# Reading the interface between a nanobody and HisH

Target, imidazole glycerol phosphate synthase subunit HisH from the Terrabacteria group (possibly a single domain): MCLAVPAKVVEIKDQLAAVELNGVRRAASLMLLPEAKLGDYVLVHAGFAMQIVEAEEAERIEALRAEMRGAPRTVEHIL

Starting binder, a 124-residue nanobody: QVQLVESGGGLVQAGGSLRLSCAASERGWKIESMGWFRQAPGKEREFVAAIDLDDGSTDYADSVKGRFTISRDNNKNTISLQMNSLKPEDTAVYYCAAIAVAIDSGEFIPSMHWGQGTQVTVSS

This is the structural model for those sequences.
Amino acid sequence: MCLAVPAKVVEIKDQLAAVELNGVRRAASLMLLPEAKLGDYVLVHAGFAMQIVEAEEAERIEALRAEMRGAPRTVEHIL
Amino acid sequence: QVQLVESGGGLVQAGGSLRLSCAASERGWKIESMGWFRQAPGKEREFVAAIDLDDGSTDYADSVKGRFTISRDNNKNTISLQMNSLKPEDTAVYYCAAIAVAIDSGEFIPSMHWGQGTQVTVSS
């Protein structure tokens, strides 16, 4: 199971955002979440922002993702 | 700078399968994710599937889950869309899309790029 990546929206131009997690920026499309604004925390899945979440939820999801990095992870589509 | 070339579209009977491919060529850009959108006559372009090129995670529109599979080629910025159990409602022009950032920029500059589209027609 792949979890969505929580990140903070730090720049927006048109329907593209720069989002940031732990000091690392990624591009994310806002085509599926046009209501997102600067400073929002969003869940990003496969390059697309899918949902706005509260900062506490974003922290909880990131903690779960970090824990899962230590677990055995088989090839991409077998988990 | 980013060029996307789709292939694999065509005519198929309902219940059949098609496999689309999209090859990305890049000069001066890092492609972070790729995906597929589609547009049927008289409708807005809609999301179909996407894949993150770093960690391989995928996402699908509800209407295609369980029938379509997006995948990447191990050695290139090439993605495929395996479309099974096709329905007449899947008839559309399918567009490849890529989300990329400029290489060697002092600023983070994201950009979205589109292919020219490939027609998929599903007959009853």
């Amino acid at each position: 199971m792949c979890l969505a990546v929580p990140a903070k929206v730090v720049e927006i131009k048109d329907q593209l955002a720069a989002v940031e997690l732990n000091g690392v920026r990624r591009a994310a499309s806002l085509m599926l979440l046009p209501e997102a604004k600067l400073g929002d925390y969003v869940l990003v899945h496969a390059g697309f922002a899918m949902q706005i979440v509260e900062a506490e939820e974003a922290e909880r999801i990131e903690a779960l993702r970090a824990e899962m990095r230590g677990a055995p992870r088989t090839v991409e589509h077998i988990l | 700078q980013v060029q996307l070339v789709e292939s694999g579209g065509g005519l198929v009977q309902a219940g059949g399968s098609l496999r689309l491919s999209c090859a990305a060529s890049e000069r001066g850009w890092k492609i972070e994710s790729m995906g597929w959108f589609r547009q049927a006559p008289g409708k807005e372009r809609e999301f179909v599937a996407a894949i993150d090129l770093d960690d391989g995670s995928t996402d699908y529109a509800d209407s295609v889950k369980g029938r379509f599979t997006i995948s990447r080629d191990n050695n290139k910025n090439t993605i495929s869309l395996q479309m099974n159990s096709l329905k007449p409602e899947d008839t559309a022009v399918y567009y490849c899309a890529a989300i990329a950032v400029a290489i060697d920029s002092g600023e983070f500059i994201p950009s979205m790029h589109w292919g020219q589209g490939t027609q998929v027609t599903v007959s009853s």

The site lay mostly on strands of the target. It offered a nonpolar surface formed by Leu16, Ala17, Ala18, Ala27, Met31, Leu32 and Phe48, a positively charged pair in Arg25 and Arg26, and a short stretch running from His45 through Ala46 and Gly47. The starting nanobody met Arg26 with acidic side chains from CDR1 and CDR2, and covered the nonpolar surface mainly with CDR3 and framework residues.

All structures and outcomes described here were computed, and none was measured in an experiment. Residues are numbered sequentially along each chain, with no antibody numbering scheme. Each design was made from the best design so far and compared with it.

## 1. Methionine in place of Pro110

The binder's Pro110, in CDR3, rested against the target's Ala27. Methionine in its place was predicted to be an improvement, and was kept. Met110 held on to Ala27 and also reached the target's Leu16, Ala17 and Ala18. Its long, flexible side chain probably covered nonpolar surface that the compact proline ring had left exposed.

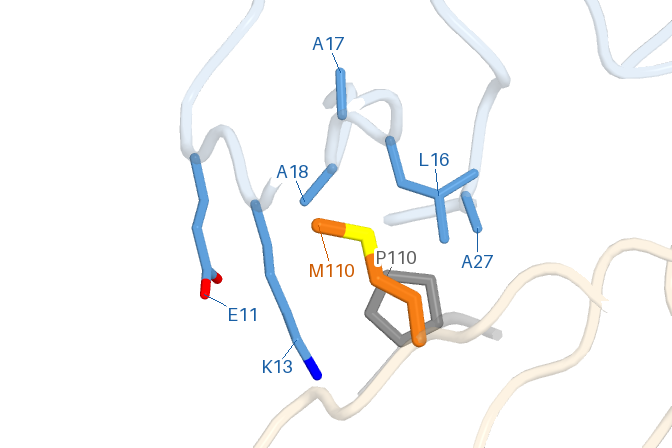
Methionine in place of Pro110 near the target's Leu16, Ala17, Ala18 and Ala27, with the old side chain gray, the new one orange and target residues blue. Dashes in these pictures mark polar contacts in a single prediction; the text follows the consensus of the predictions, so the two can differ.

## 2. Leucine in place of Asp55, tyrosine in place of Phe108

Asp55, in CDR2, had no consistent contact with the target, while Phe108, in CDR3, lay against the target's Ala18, Arg25, Arg26 and Ala27. The binder bearing both substitutions was predicted to perform like the best design so far, and neither was kept.

Leu55 only grazed Arg26. Tyr108 stayed against Ala18 and Arg25, lost Arg26 and formed a hydrogen bond to the Ala27 backbone. The new bond may have offset the lost packing, although the two substitutions could not be judged separately.

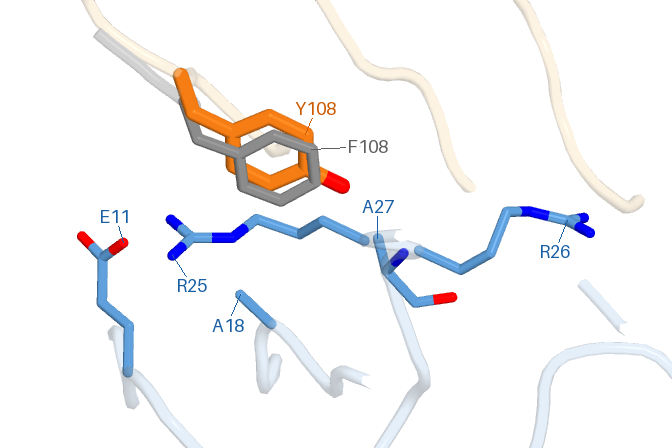
Tyrosine in place of Phe108, with the target's Ala18, Arg25, Arg26 and Ala27.

## 3. Tyrosine in place of Ile103, aspartate in place of Gly106

Neither of these CDR3 residues made lasting contact with the target. Together, the substitutions amounted to a predicted upgrade to binding, and both were carried forward.

Tyr103 brushed the target's Arg25, and Asp106 found no partner. Nearby, the binder's Ile99 exchanged the target's Gly47 and Phe48 for Leu16, and Val101 replaced Phe108 against the target's Ala27. The loop may have settled more favorably, but the contacts did not clearly explain the gain or assign it to either substitution.

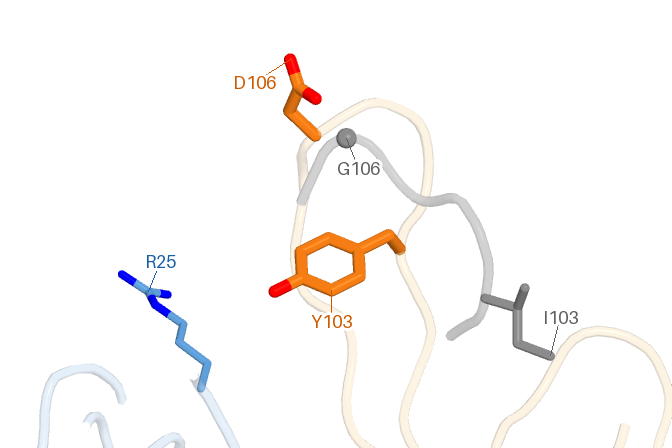
Tyrosine in place of Ile103 and aspartate in place of Gly106, with the target's Arg25 and the old binder laid onto the new pose.

## 4. Threonine in place of Asp59

Asp59, in CDR2, leaned on the target's His45 and Met50. Threonine here was a likely improvement in modelled binding, and was kept.

Thr59 touched only His45. The binder's Ile99 regained the target's Gly47, while its Thr58 lost a backbone hydrogen bond to His45. Partly burying a carboxylate is costly without a countercharge, so a neutral side chain may have suited this spot better.

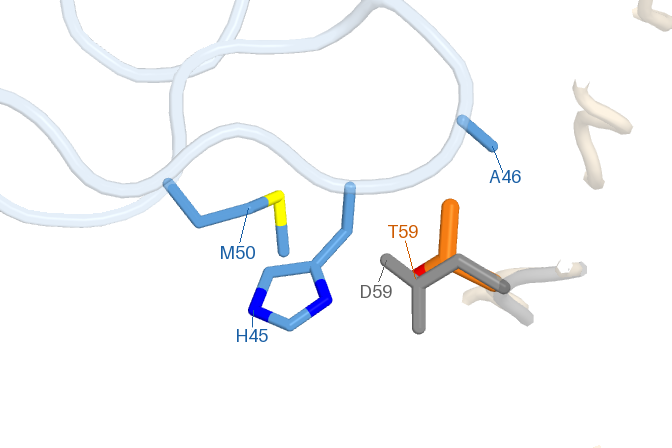
Threonine in place of Asp59, with the target's His45, Ala46 and Met50.

## 5. Glutamate in place of Phe108

The ring of Phe108 now lay across the target's Ala18, Arg25 and Arg26. In the predictions, the binder bearing glutamate underperformed the best design so far, so phenylalanine stayed.

Glu108 formed a salt bridge with Arg25 but gave up the ring's packing, and the binder's Val101 and Met110 also lost contacts. Arginine offers a flat group and a hydrocarbon stem as well as a charge. Covering these with an aromatic ring was apparently worth more than an ion pair.

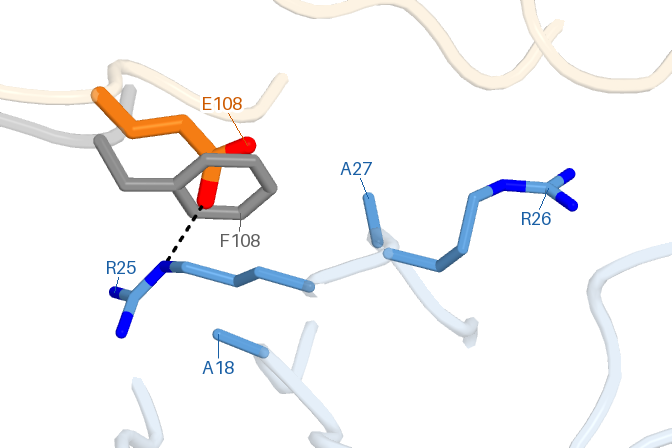
Glutamate in place of Phe108, with the target's Ala18, Arg25, Arg26 and Ala27.

## 6. Histidine in place of Tyr103

Tyr103 made only glancing contact with the target's Arg25. Histidine in its place was computed to be neutral for binding, and was not adopted. His103 had no persistent partner, and the binder's Val101 left the target's Ala27. Neither contact seemed essential, and the gain in design 3 probably did not require tyrosine specifically.

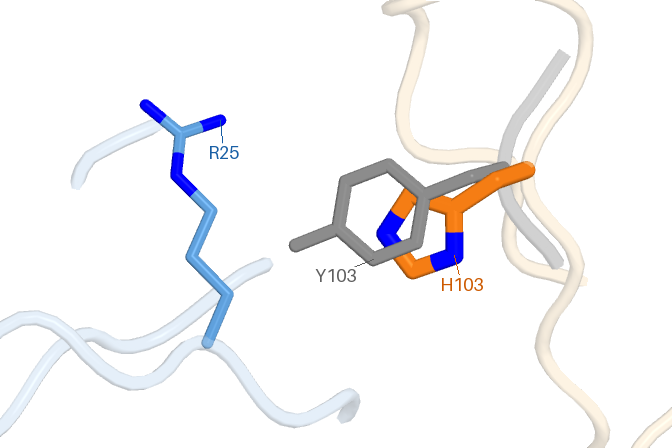
Histidine in place of Tyr103, with the target's Arg25.

## 7. Asparagine in place of Asp52

Asp52, in CDR2, formed a salt bridge with the target's Arg26. Asparagine was predicted to be a setback, and was dropped.

Asn52 rested on the target's Ala46 instead, and the binder's Glu32 lost its own salt bridge to Arg26. Since asparagine is close to aspartate in size and shape, the missing charge was the likely cause. Asp52 may have held the arginine where both acids could reach it.

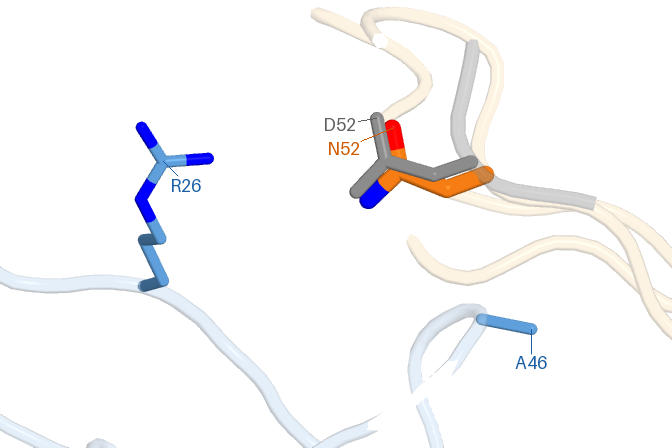
Asparagine in place of Asp52, with the target's Arg26 and Ala46.

## 8. Arginine in place of Ser33, threonine in place of Val101

Ser33, in CDR1, lightly touched the target's Ala46 and Gly47, and Val101, in CDR3, sat against its Ala27. The binder bearing both substitutions was predicted to fall far short of the best design so far, and was discarded.

The complex could not be modelled with confidence, so no new contacts could be read. Arginine may have been too large for the space, or threonine too polar beside Ala27. This design could not distinguish the two.

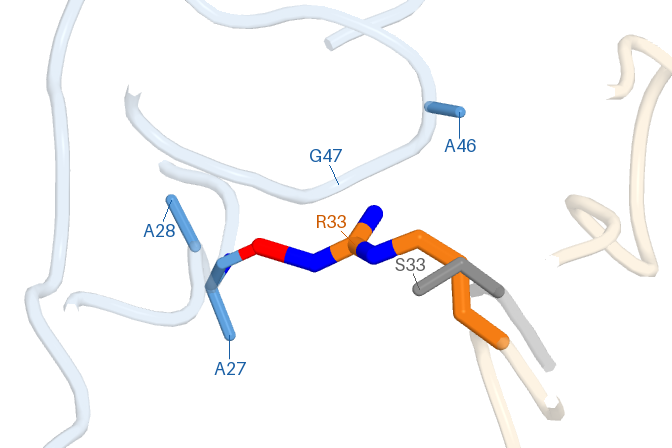
Arginine in place of Ser33, with the target's Ala27, Ala28, Ala46 and Gly47.

## 9. Tyrosine in place of Ile99

Ile99, in CDR3, nestled among the target's Ala27, Ser29 and Gly47. Tyrosine proved a large downgrade to predicted binding, and isoleucine stayed. No reliable arrangement of the complex emerged. With such small target residues, the binder came close to the backbone here, probably leaving no room for a rigid aromatic ring.

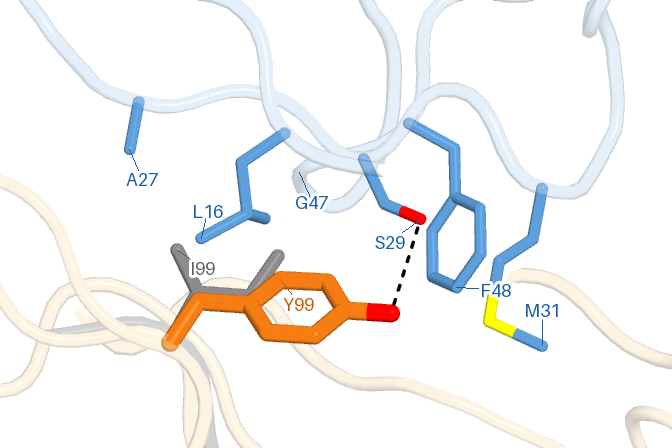
Tyrosine in place of Ile99, with the target's Leu16, Ala27, Ser29, Met31, Gly47 and Phe48.

## 10. Glutamine in place of Glu32

The binder's Glu32, in CDR1, lay along the target's Arg26, formed a salt bridge with it and made a hydrogen bond to the backbone of Ala27. Glutamine was predicted to be a wash, and was not kept.

Gln32 preserved the hydrogen bond and rested on both target residues, though the binder's Ile99 and Val101 lost some packing. The salt bridge disappeared, but the binder's Asp54 formed one with Arg26. The charge at position 32 thus seemed dispensable, perhaps because another acid could step in.

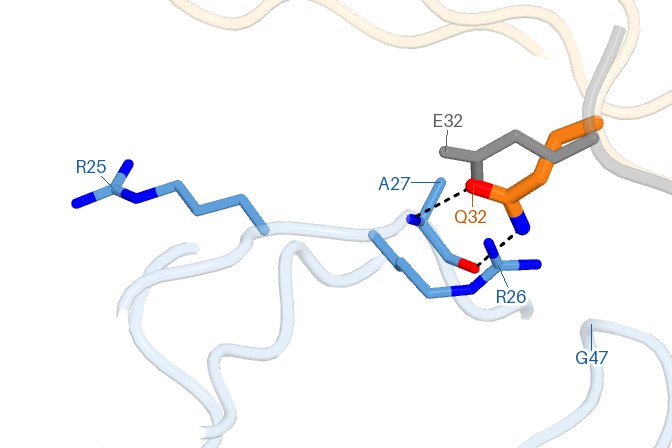
Glutamine in place of Glu32, with the target's Arg25, Arg26, Ala27 and Gly47.

## 11. Tyrosine in place of Glu32

This design again started from Glu32, which engaged the target's Arg26 and the Ala27 backbone. The binder bearing tyrosine was predicted to underperform the best design so far by a wide margin, and was set aside.

Tyr32 still lay against Arg26 but made neither the salt bridge nor the hydrogen bond. As glutamine had managed without the charge, the lost hydrogen bond and the ring's bulk were the likelier causes.

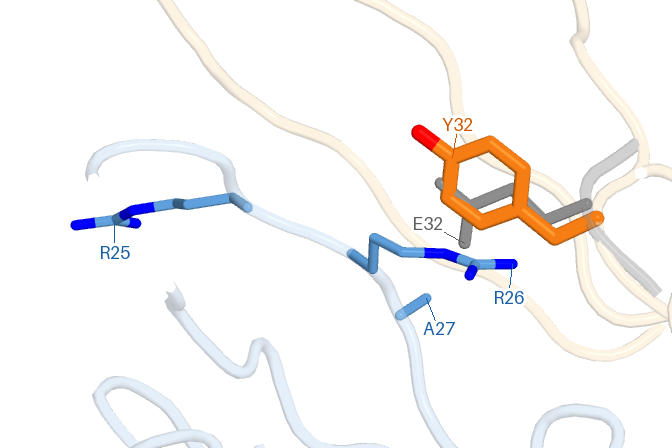
Tyrosine in place of Glu32, with the target's Arg25, Arg26 and Ala27.

## 12. Histidine in place of Ser33

The small side chain of Ser33 just reached the target's Ala46 and Gly47. Histidine was computed to be a severe downgrade to binding, so serine remained.

His33 pressed on Gly47 and formed a hydrogen bond to the target's Ala27 backbone. However, the binder's Ile99 lost both of those residues, and its framework Phe47 lost the target's Leu32. The ring probably crowded out better contacts, an explanation that would also fit arginine in design 8.

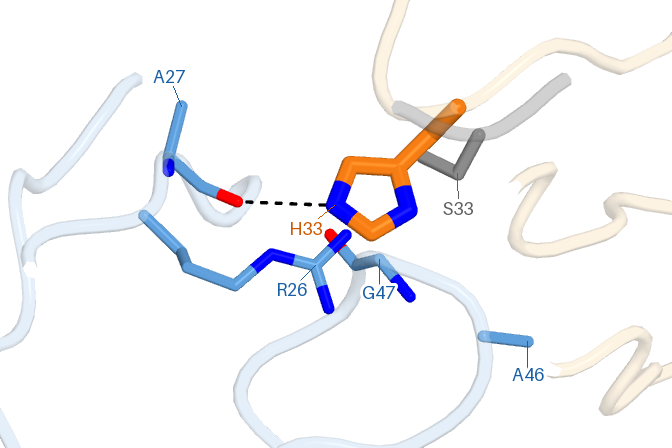
Histidine in place of Ser33, with the target's Arg26, Ala27, Ala46 and Gly47.

## 13. Aspartate in place of Glu32

Aspartate kept the charge of Glu32, which spanned the target's Arg26 and Ala27, on a side chain one carbon shorter. It was a likely setback for modelled binding, and was not retained.

Asp32 only skimmed Ala27, with no salt bridge or hydrogen bond. Taken with glutamine and tyrosine, this suggested that the position needed a slender polar side chain long enough to reach the target's backbone.

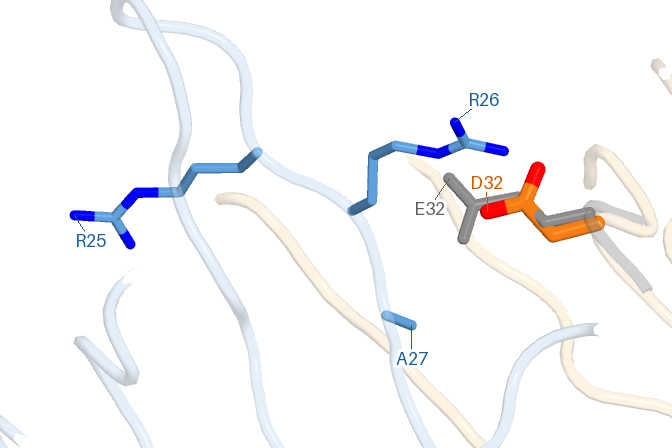
Aspartate in place of Glu32, with the target's Arg25, Arg26 and Ala27.

## 14. Glycine in place of Ala50

The methyl group of the binder's Ala50, in CDR2, touched the target's Phe48. The binder bearing glycine trailed the best design so far in the predictions, and alanine stayed.

Gly50 made only faint contact with the target's Ala46 and Phe48, and the binder's Met112 also lost Phe48. Removing the methyl probably left a gap beside the ring, and may have loosened the binder's backbone.

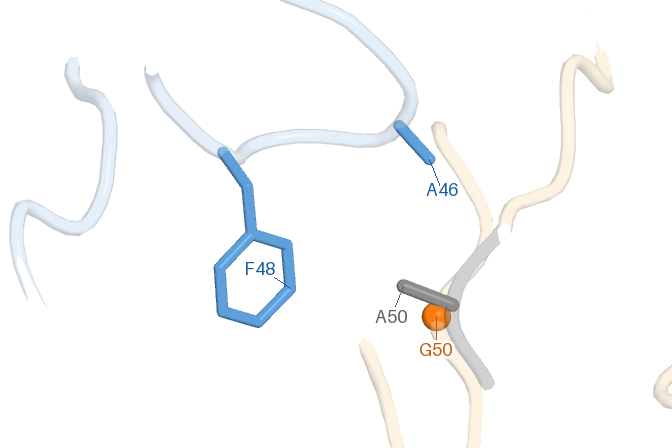
Glycine in place of Ala50, with the target's Ala46 and Phe48.

## 15. Arginine in place of Met112

Met112, in CDR3, lay among the target's Leu16, Met31 and Phe48. Arginine was a downgrade to predicted binding, and was dropped.

Arg112 kept Leu16 and Met31 and added hydrogen bonds to the target's Ser29 and the backbone of Asp14 and Gln15. It lost Phe48, however, and the binder's Ile99 lost packing too. The new bonds apparently did not repay the cost of bringing a charge into a nonpolar patch.

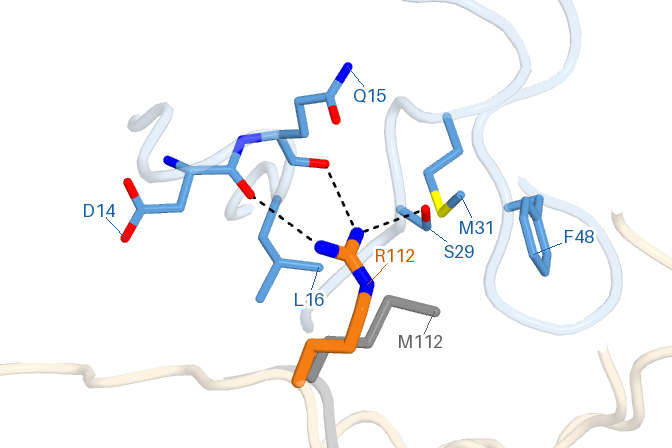
Arginine in place of Met112, with the target's Asp14, Gln15, Leu16, Ser29, Met31 and Phe48.

## 16. Aspartate in place of both Thr59 and Ser105

Thr59 rested on the target's His45, while Ser105, in CDR3, had no regular contact with the target. The pair was predicted to be a major setback, and neither substitution was kept.

Asp59 still touched His45 and Asp105 found no partner, so the contacts did not explain the loss. Reversing the substitution from design 4 probably contributed. A new negative charge beside the binder's Asp106 may have added to the cost.

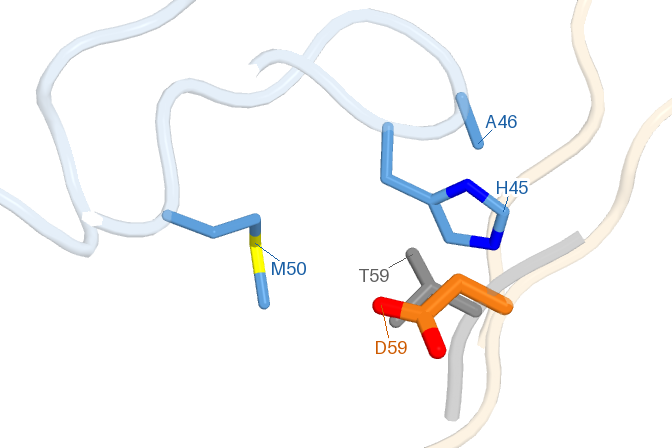
Aspartate in place of Thr59, with the target's His45, Ala46 and Met50.

## The best design and what the target wanted

The best overall was design 4, which carried Thr59, Tyr103, Asp106 and Met110. It was predicted to bind far better than the starting nanobody, and its interface was modelled with confidence.

Final sequence: QVQLVESGGGLVQAGGSLRLSCAASERGWKIESMGWFRQAPGKEREFVAAIDLDDGSTTYADSVKGRFTISRDNNKNTISLQMNSLKPEDTAVYYCAAIAVAYDSDEFIMSMHWGQGTQVTVSS

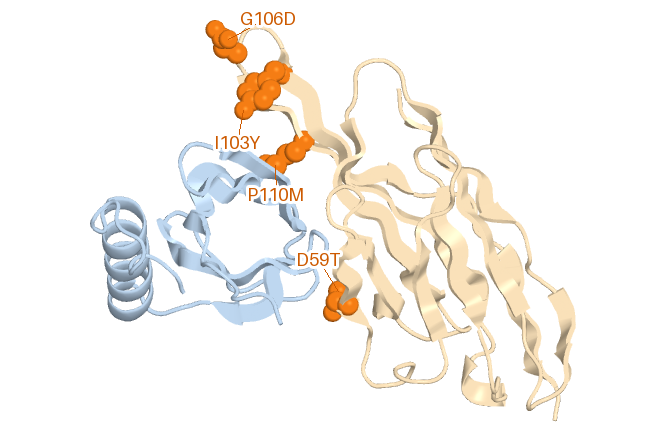
The final complex, with the target pale blue, the binder pale orange and the side chains that differ from the start as orange spheres.

The predictions favored close nonpolar cover for the target's Leu16, Ala18, Ala27, Met31 and Phe48. On the binder, this came from flexible methionines at 110 and 112, a compact isoleucine at 99 and the methyl of Ala50, supported by Val101 and the framework's Phe37, Phe47 and Trp114. An aromatic ring at 108 suited the surface of the target's Arg25 and Arg26.

Among the binder's polar positions, they favored a negative charge at 52 for the target's Arg26, glutamate or glutamine at 32 to reach its Ala27 backbone, and neutral threonine at 59 beside its His45. Position 33 did best with the small serine, while 103 accepted either tyrosine or histidine.

The predictions disfavored bulky side chains at binder positions 32, 33 and 99, shorter ones at 32 and 50, and the loss of charge at 52. They also disfavored aspartate at 59, glutamate at 108 and arginine at 112. At this site, a new hydrogen bond or salt bridge generally did not make up for the packing it displaced.